# Antibody Fv replacements against a Halorientalis DUF7344 domain-containing protein

Target, the DUF7344 domain-containing protein from Halorientalis (residues unprefixed): MGQQLVRGLSGFGELSVDEALEALADERRRAVVRVLHGTEGSVTAQELATEIRLHPEGPQDRGRVVVDLHHRTLPKLDALGVLSYDPEATVVEPRPPLDDLVGLVEHVEFTSR

Starting Fv (heavy chain H:, light chain L:, each numbered sequentially): VH: QVQLVQSGAEVKKPGSSVKVSCKASGGTSLSFIVSWVRQAPGQGLEWMGWILPNRGRTNYAQKFQGRVIITADESSNTAYMELNSLKSEDTAVYYCAKELEFDLARGDDDYGGGFGIWGQGTMVTVSS VL: DIVLTQTPLSLPVSLGDQASISCRSSQSLEDDDGDSYLHWYLQKPGQSPKLLIYKVSNRFSGVPDRFSGSGSGTDFTLKISRVEAEDLGVYFCSQDDNRLRITFGAGTKLELK

Computed backbone of the complex, before any changes:
């Protein structure tokens, strides 16, 4: 576990350690990474919002998940290179760093409990 | 506008299985949640489950858990509902349906929830 | 599961009457944003159900303004200001537990006296 965390921070190729930590500093961004892990091909923001809402830990903004994804969360992850987001088509495509980040998501959420 | 076209009526024997298809047409891909709802003759509506096609993720009503299998084939824009171990009480019209979605391009908050689009229904009769 | 109780189960009317149908849920349907995902459908004999009202009070496209919905928390009402022959059939309420589980009321048959 400690070795995986260290490897994850240093082994994410296109992402710096600071960018990886920034990507995962927000609970909604972590939810996106968790849901999209292992995804082949694209999904819509609507589909992604649905899967995030299936998680009962979604707090007070549960009914506005799709709006937050569209305006805040997906553009941020796109800018970090974790995924590609086309806001006109509302299509999300995972990029390579996303799968590499999932191990770090699990460590962050485990230690914060 | 999306339209949902279902396979034709079926007559089945007890103990067998049925697989109903639901094809999305009208220029859109099968990229939305598809729900299955049934209605026995003279009875109310009963939700069976849904599928998120791009992800293959399903959610089933407890009553049908273990007997229902919902799948999707994105290449043919078709969702399927298979019900196994049929009994006479499974005689019903089976519907697929699509929920209203928030229209991100229009920013219209008036959409959200509710089955706005229904298939035409598929009668499944289970008789000895 | 959330139980929806409709009253009455049968509602005899004359054309031109006002009609009122109640739907009561076993628990509050209100989310963190104050929205309730309570919907109304009309099913005519031999047809698929058709959406009338979504999210308590929003008329679906093409639904005449003689249909209105209201309510909050656990108590919801569908009203028809002047019943027309095309309004006859069975009315169902439903709830969307954030797409996790969906349930329907037993229905209210609107029929001529």
């Amino acid at each position: 576990m400690g070795q995986q965390l260290v490897r994850g921070l240093s082994g994410f190729g296109e992402l710096s350690v600071d960018e990886a930590l920034e990507a995962l500093a927000d609970e909604r961004r972590r939810a996106v990474v968790r849901v999209l892990h292992g995804t082949e091909g694209s999904v819509t923001a609507q589909e992604l919002a649905t899967e995030i809402r299936l998680h009962p830990e979604g707090p007070q903004d549960r009914g506005r998940v799709v709006v937050d994804l569209h305006h805040r969360t997906l553009p941020k992850l796109d800018a970090l290179g974790v995924l590609s987001y086309d806001p006109e088509a509302t299509v999300v495509e995972p990029r390579p760093p996303l799968d590499d980040l999932v191990g770090l998501v699990e460590h962050v959420e485990f230690t914060s409990r | 506008q999306v339209q949902l076209v279902q396979s034709g009526a079926e007559v089945k024997k007890p103990g067998s299985s049925v697989k109903v298809s639901c094809k999305a047409s009208g220029g859109t891909s099968l990229s939305f949640i598809v729900s299955w709802v049934r209605q026995a003759p003279g009875q109310g509506l009963e939700w069976m489950g849904w599928i998120l096609p791009n992800r293959g993720r399903t959610n089933y009503a407890q009553k049908f858990q273990g007997r229902v299998i919902i799948t999707a084939d994105e290449s043919s824009n078709t969702a399927y509902m298979e019900l196994n171990s049929l009994k006479s009480e499974d005689t019903a019209v089976y519907y697929c349906a699509k929920e209203l979605e928030f229209d991100l391009a229009r920013g219209d908050d008036d959409y959200g929830g509710g089955f706005g689009i229904w298939g035409q229904g598929t009668m499944v009769t289970v008789s000895s | 599961d959330i139980v929806l109780t409709q009253t009455p189960l049968s509602l005899p009317v004359s054309l031109g009457d006002q009609a009122s149908i109640s739907c009561r849920s076993s628990q509050s349907l209100e989310d963190d944003d104050g929205d309730s995902y309570l919907h109304w459908y009309l099913q005519k004999p031999g047809q698929s159900p058709k959406l009338l009202i979504y999210k308590v009070s929003n008329r679906f496209s093409g639904v005449p303004d003689r249909f209105s919905g209201s309510g909050s928390g656990t108590d919801f009402t569908l009203k028809i200001s002047r019943v027309e022959a095309e309004d006859l059939g069975v009315y169902f309420c439903s709830q969307d537990d954030n797409r996790l589980r969906i349930t329907f009321g037993a229905g209210t048959k609107l029929e001529l006296k």

All structures and effects on binding here are computed from a model's assessment of the interface, and none is measured.

## Mutant 1: H:E101Q, H:F102E, H:L104S

These CDR-H3 replacements are together predicted to impair binding relative to the starting design, the first reference. In the reference, H:E101 grazes Q46, H:F102 lies against V66 and V67 with its backbone hydrogen-bonded to Q46, and H:L104 contacts V66, H70 and T90. The mutant cannot be placed reliably on the target. Polar side chains plausibly suit this valine-rich patch poorly.

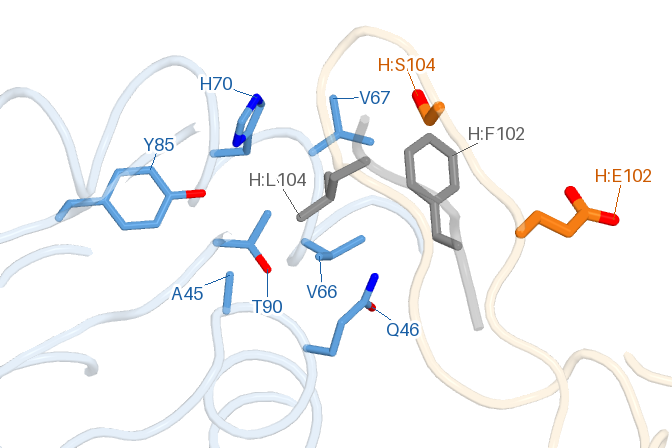
H:L104S and H:F102E, laid onto the reference pose near Q46, V66, V67 and H70, with old side chains gray, new ones orange and target residues blue. Here and below, any dashes link polar atoms that lie close in one sampled model; only those that persist from model to model count as bonds in the text.

## Mutant 2: H:L52Y, H:L104I, L:R99K

This combination is predicted to be tolerated, and the reference stays. In CDR-H2, tyrosine at H:52 gives up leucine's contact with E47, reaches T50 and L54, and hydrogen-bonds to E51. H:I104 keeps H70 and T90 but loses V66, while L:K99 loses a faint touch on L54. The pose shifts, and H:R55 loses its hydrogen bonds to T39 and the V35 backbone. Gains and losses may cancel.

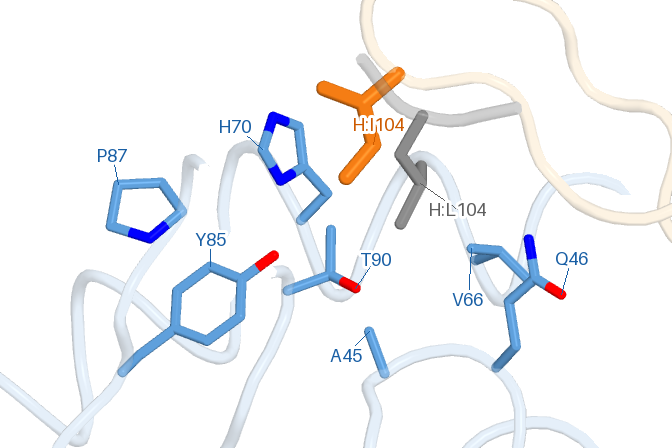
H:L104I near V66, H70 and T90.

## Mutant 3: H:L104I

Alone, H:L104I is predicted to leave binding about the same, and is not adopted. Isoleucine again holds H70 and T90 without V66, and the L:N98 backbone gains a hydrogen bond to R53. The site seems to accept either branched aliphatic side chain.

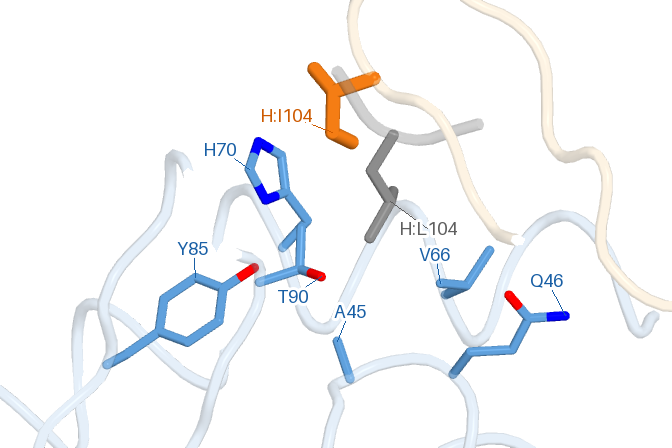
H:L104I with V66, H70 and T90 around it.

## Mutant 4: H:L100P, H:Y111D, L:D31N

The three replacements are predicted to be advantageous, and this mutant becomes the reference. H:100 has no stable target contact before or after. H:D111 brushes V66, which tyrosine did not, and L:N31 loses aspartate's slight contact with G63. Elsewhere, H:F102 settles against Q46, H:R55 meets E47, and the L:D97 backbone hydrogen-bonds to R53.

The direct contacts explain little. Proline may stiffen CDR-H3, and asparagine may ease repulsion between the acidic CDR-L1 and D61, but neither effect is isolated.

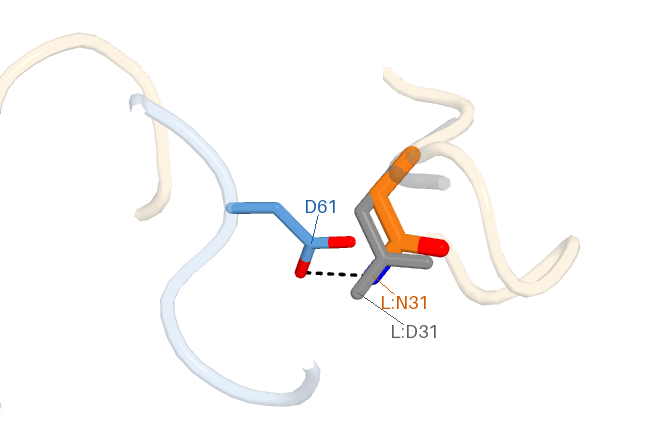
L:D31N near D61, with the old binder laid onto the new pose.

## Mutant 5: H:G113L

H:G113L is predicted to be damaging and is dropped. Neither residue makes a lasting target contact. H:D111 gains a salt bridge to R53 and CDR-H2 contacts around E47 rearrange, while H:R57 leaves L54. These exchanges do not clearly explain the result. Glycine may allow a CDR-H3 backbone shape that leucine resists.

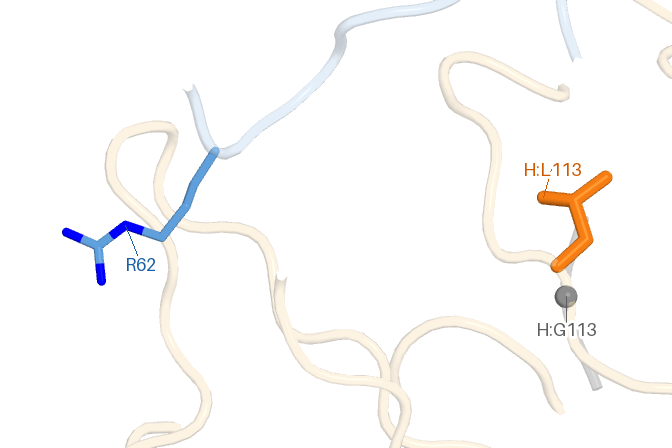
H:G113L in the vicinity of R62.

## Mutant 6: H:F32H

The prediction for H:F32H is neutral, so the reference stands. In CDR-H1, phenylalanine rests against Q46 and E47, whereas histidine keeps only Q46. H:L52 and H:N54 pick up contact with E47, and H:N54 hydrogen-bonds to the S42 backbone. A smaller, more polar ring appears adequate beside these polar residues.

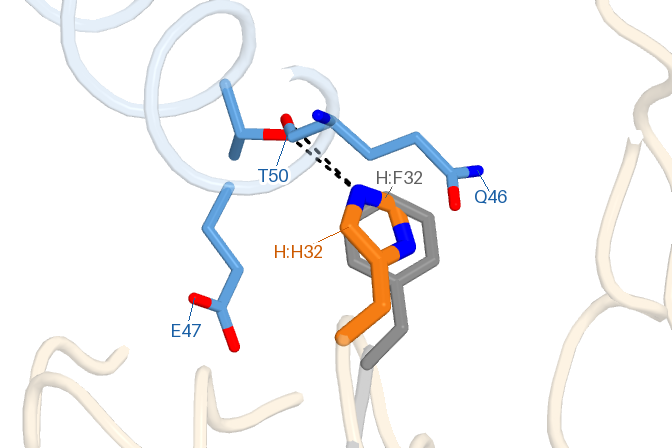
H:F32H beside Q46, E47 and T50.

## Mutant 7: H:E99K

Reversing the charge with H:E99K is predicted to be tolerated, with no gain to carry forward. Glutamate has no consistent target contact in this reference, while lysine sits near the like-charged R62. Any repulsion may be offset by a new H:D111 salt bridge to R53 and a hydrogen bond from the L:D96 backbone to R62.

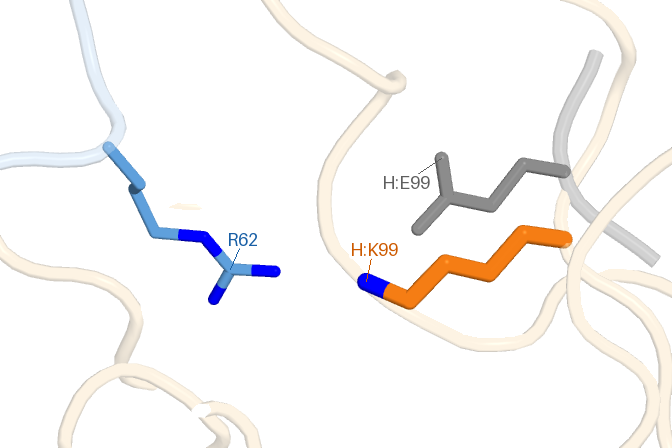
H:E99K near R62.

## Mutant 8: H:L104F, H:G112N, L:L100W

This set is predicted to impair binding and is left behind. H:F104 adds A45, V66 and L69 to leucine's contacts with H70 and T90, but loses the backbone hydrogen bond to H70. In CDR-L3, L:W100 keeps L54 and trades R53 for R62. H:112 stays clear of the target.

The pose moves, separating H:W50 from T50 and H:R55 from V43 and E47. The larger rings may gain local contact at the expense of CDR-H2, although losing the glycine could also matter.

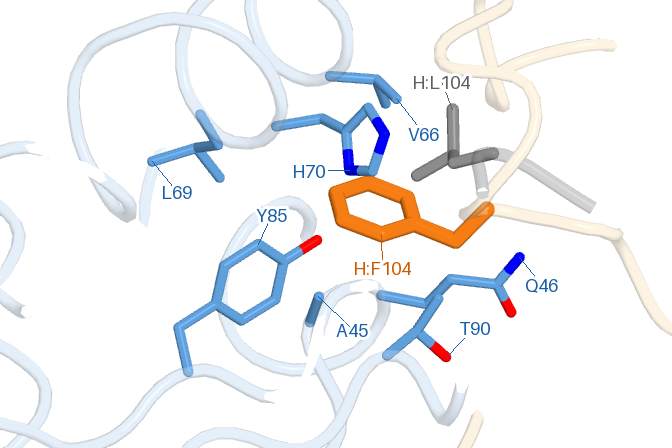
H:L104F among A45, V66, L69, H70 and T90.

## Mutant 9: L:Y37F

L:Y37F is predicted to improve binding, giving a new reference. The CDR-L1 tyrosine has no settled target contact, but phenylalanine lies against Q60 and D61. In the shifted pose, H:S31 meets E47 and H:I33 meets T50 and L54, while H:W50 and H:L52 leave T50.

The only chemical change is loss of a hydroxyl. Burying that group without a hydrogen-bond partner is costly, so its removal may let the ring approach the target loop.

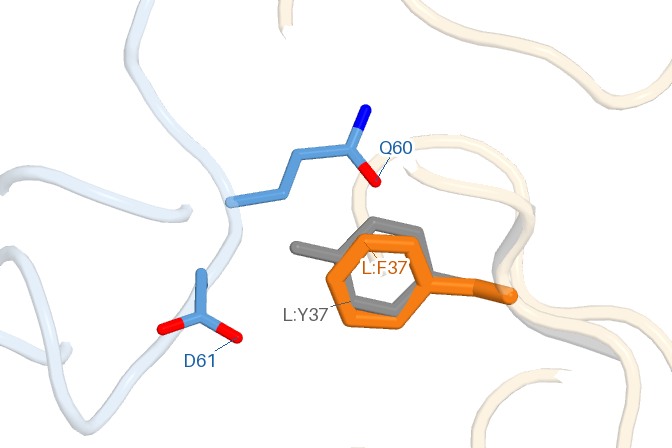
L:Y37F beside Q60 and D61, with the old binder laid onto the new pose.

## Mutant 10: H:L104P, H:D110S, L:N31D

Together these are predicted to be severely damaging, and none is kept. H:D110 forms a salt bridge to R62 and a hydrogen bond to the G63 backbone, and serine retains neither. L:D31 hydrogen-bonds to the G63 backbone but puts negative charge near D61. H:P104 still contacts H70 and adds T90.

As the pose shifts, H:E99 and the H:P100 backbone also release R62. The weakened hold on this arginine is a plausible cause, though no single replacement can be blamed.

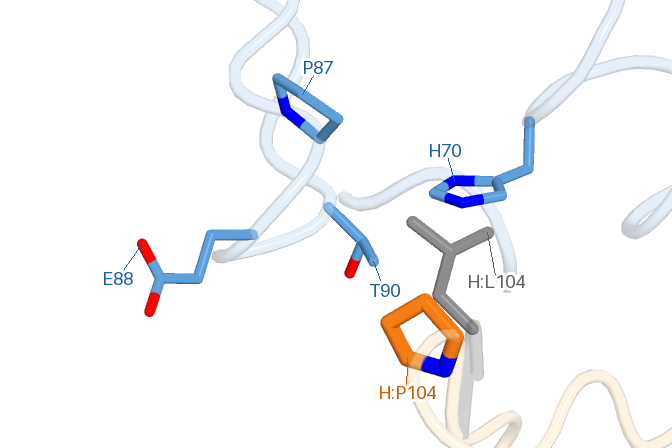
H:L104P near H70 and T90, with the old binder laid onto the new pose.

## Mutant 11: H:T28S, H:L104P, L:D32Y

The model predicts impaired binding for this trio, leaving the reference in place. H:28 makes no regular target contact as either residue. L:Y32 reaches E57, G58 and P59, which aspartate did not, but H:P104 loses H70. H:D110 also loses its hydrogen bond to G63, and L:F37 leaves D61. The added tyrosine surface apparently does not compensate.

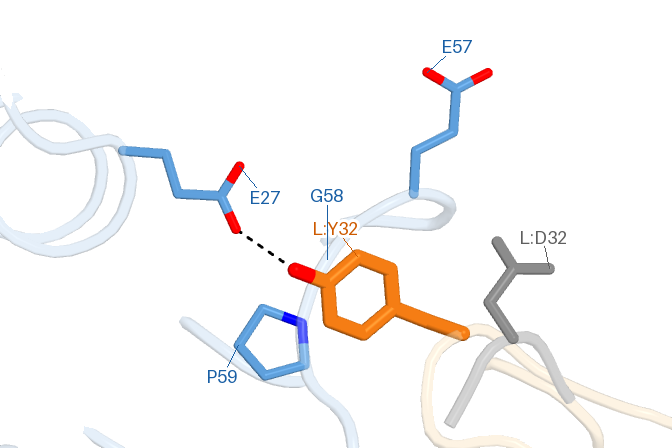
L:D32Y beside E57, G58 and P59.

## Mutant 12: H:L104P

On its own, H:L104P is predicted to be damaging and is discarded. Contact with H70 disappears, H:D110 parts from G63, and L:F37 again leaves D61. Proline could therefore account for much of mutant 11's outcome. Since it touches H70 in mutant 10, short reach is an incomplete explanation, and its constrained backbone may distort CDR-H3.

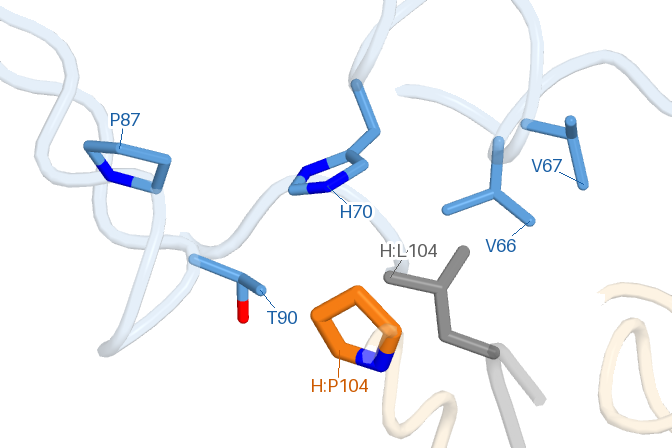
H:L104P near V66, H70 and T90.

## Mutant 13: H:F32H, H:F102Y, L:D35Y

These replacements are predicted to impair binding, so the reference is unchanged. H:H32 again keeps Q46 and loses E47. H:F102 contacts Q46, R62 and V66, but tyrosine holds none of them in the shifted pose. L:Y35 removes a negative charge near D61, yet exchanges a salt bridge to R64 for simple packing.

H:F32H is neutral on an earlier reference, which points tentatively to the tyrosines. A hydroxyl may fit poorly at H:102, or the lost salt bridge may matter.

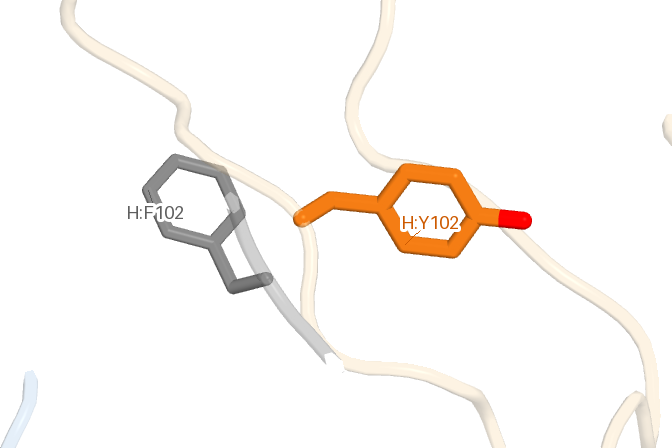
H:F102Y, with the old binder laid onto the new pose and no target residue close enough to draw.

## Mutant 14: H:N54L, H:P100D, L:N98R

A large impairment of binding is predicted, and the mutant is set aside. H:L54 sits against V43 and E51, where asparagine only skims E47 and E51. H:D100 loses proline's backbone hydrogen bond to R62. L:N98 hydrogen-bonds to Q60 and the backbones of H55 and P56, whereas arginine merely lies against Q60 and R62.

The pose changes, and the H:R55 salt bridge to E51 breaks. A short amide probably fits this target loop better than a long cation beside R62, though the effects are not separated.

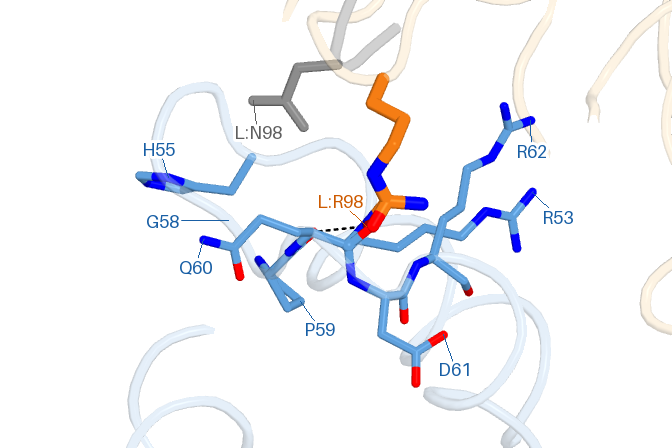
L:N98R near H55, Q60 and R62.

## Mutant 15: H:E99S, H:E101P, H:D111F

This combination is predicted to be advantageous and becomes the reference. H:S99 gives up glutamate's salt bridges to R53 and R62, and H:P101 loses a marginal contact with R62. H:F111 only brushes Q46 and R62, in place of a salt bridge to R62. In the new pose, H:L52 meets E47 and T50, H:N54 hydrogen-bonds to the S42 backbone, and H:I33 leaves T50 and L54.

The lost salt bridges do not explain an improvement. CDR-H3 may have had more acidic residues than it needs, since H:D109 and H:D110 cover these arginines in the mutant. Another proline may also steady the loop.

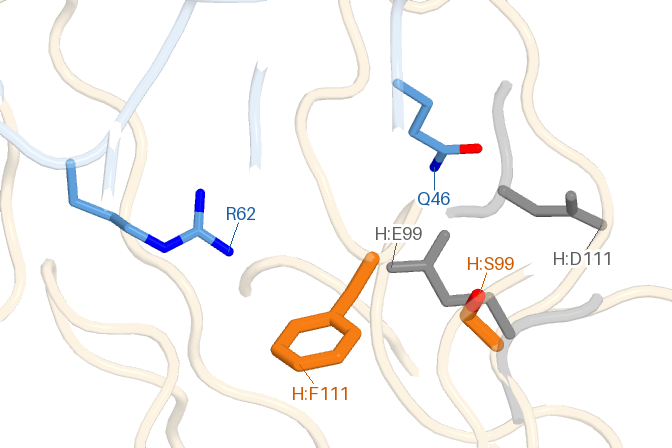
H:E99S and H:D111F near Q46 and R62, with the old binder laid onto the new pose.

## Mutant 16: H:D110N, L:N31I, L:D97S

The prediction for these three is strongly damaging, and the reference holds. There, H:D110 forms salt bridges to R53 and R62, L:N31 hydrogen-bonds to the R62 backbone, and the L:D97 backbone also bonds to R62. The mutant yields no dependable binding arrangement. Asparagine lacks aspartate's charge and isoleucine lacks the amide, so the hold on R62 probably weakens from both chains.

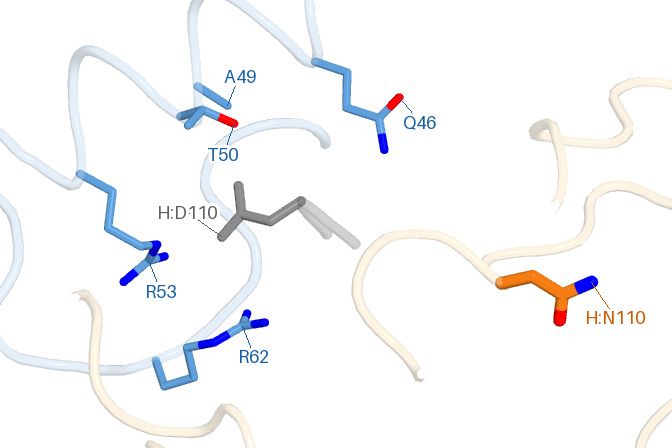
H:D110N, laid onto the reference pose near Q46, R53 and R62.

## Mutant 17: L:N31D, L:D32K, L:F37Q

These CDR-L1 replacements are predicted to impair binding and are not retained. L:D31 contacts R62 and G63 but loses the hydrogen bond to the R62 backbone, which aspartate's side chain cannot donate. L:K32 removes a like-charge pairing with D61, but also the packing and backbone hydrogen bond there. L:Q37 loses the ring's contact with R62. L:D96, L:D97 and L:N98 release R62 too, suggesting that these contacts depend on one another.

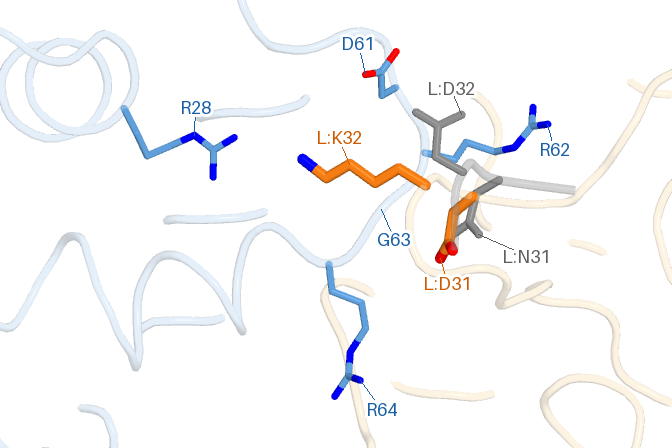
L:N31D and L:D32K near D61, R62, G63 and R64.

## The final design and what the target favors

Mutant 15 is the best design overall, with a confidently modelled interface and far better predicted binding than the start. It carries H:E99S, H:L100P, H:E101P, H:Y111F, L:D31N and L:Y37F.

Final Fv: VH: QVQLVQSGAEVKKPGSSVKVSCKASGGTSLSFIVSWVRQAPGQGLEWMGWILPNRGRTNYAQKFQGRVIITADESSNTAYMELNSLKSEDTAVYYCAKSPPFDLARGDDDFGGGFGIWGQGTMVTVSS VL: DIVLTQTPLSLPVSLGDQASISCRSSQSLENDDGDSFLHWYLQKPGQSPKLLIYKVSNRFSGVPDRFSGSGSGTDFTLKISRVEAEDLGVYFCSQDDNRLRITFGAGTKLELK

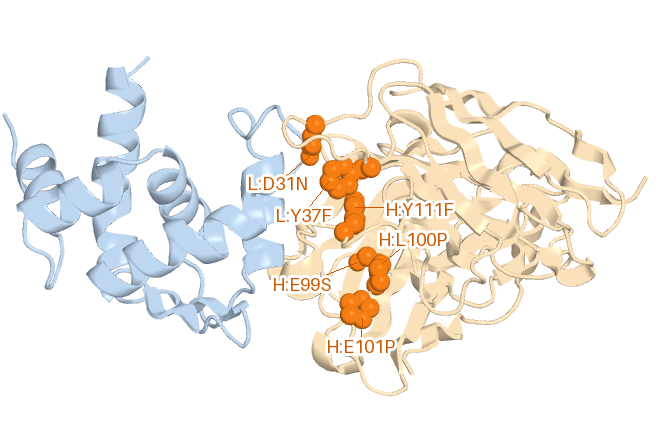
The final complex, with the target pale blue, the binder pale orange and side chains that differ from the start as orange spheres.

The predictions favor a close polar fit around R53 and the loop from Q60 to R64. H:D110 pairs with R53 and R62, H:D109 with R53, L:D96 with R62, and L:D33 with R64. Small amides at L:31 and L:98 supply backbone-directed hydrogen bonds, and L:37 prefers phenylalanine to tyrosine. Acidic residues are not needed everywhere, as H:99 and H:111 show.

Around V66 and H70, the predictions favor phenylalanine at H:102 and leucine or isoleucine at H:104. Along the helix bearing E47 to L54, the final design uses H:F32, H:W50 and H:L52 for packing and H:N54 for a hydrogen bond to E47, while H:R55 and H:R57 pair with E51.

The clearest replacements to avoid are proline at H:104 and leucine at H:113. Neutralizing H:D110, restoring aspartate at L:31, making H:102 more polar and placing arginine at L:98 also look unfavorable, although each is seen only in combinations.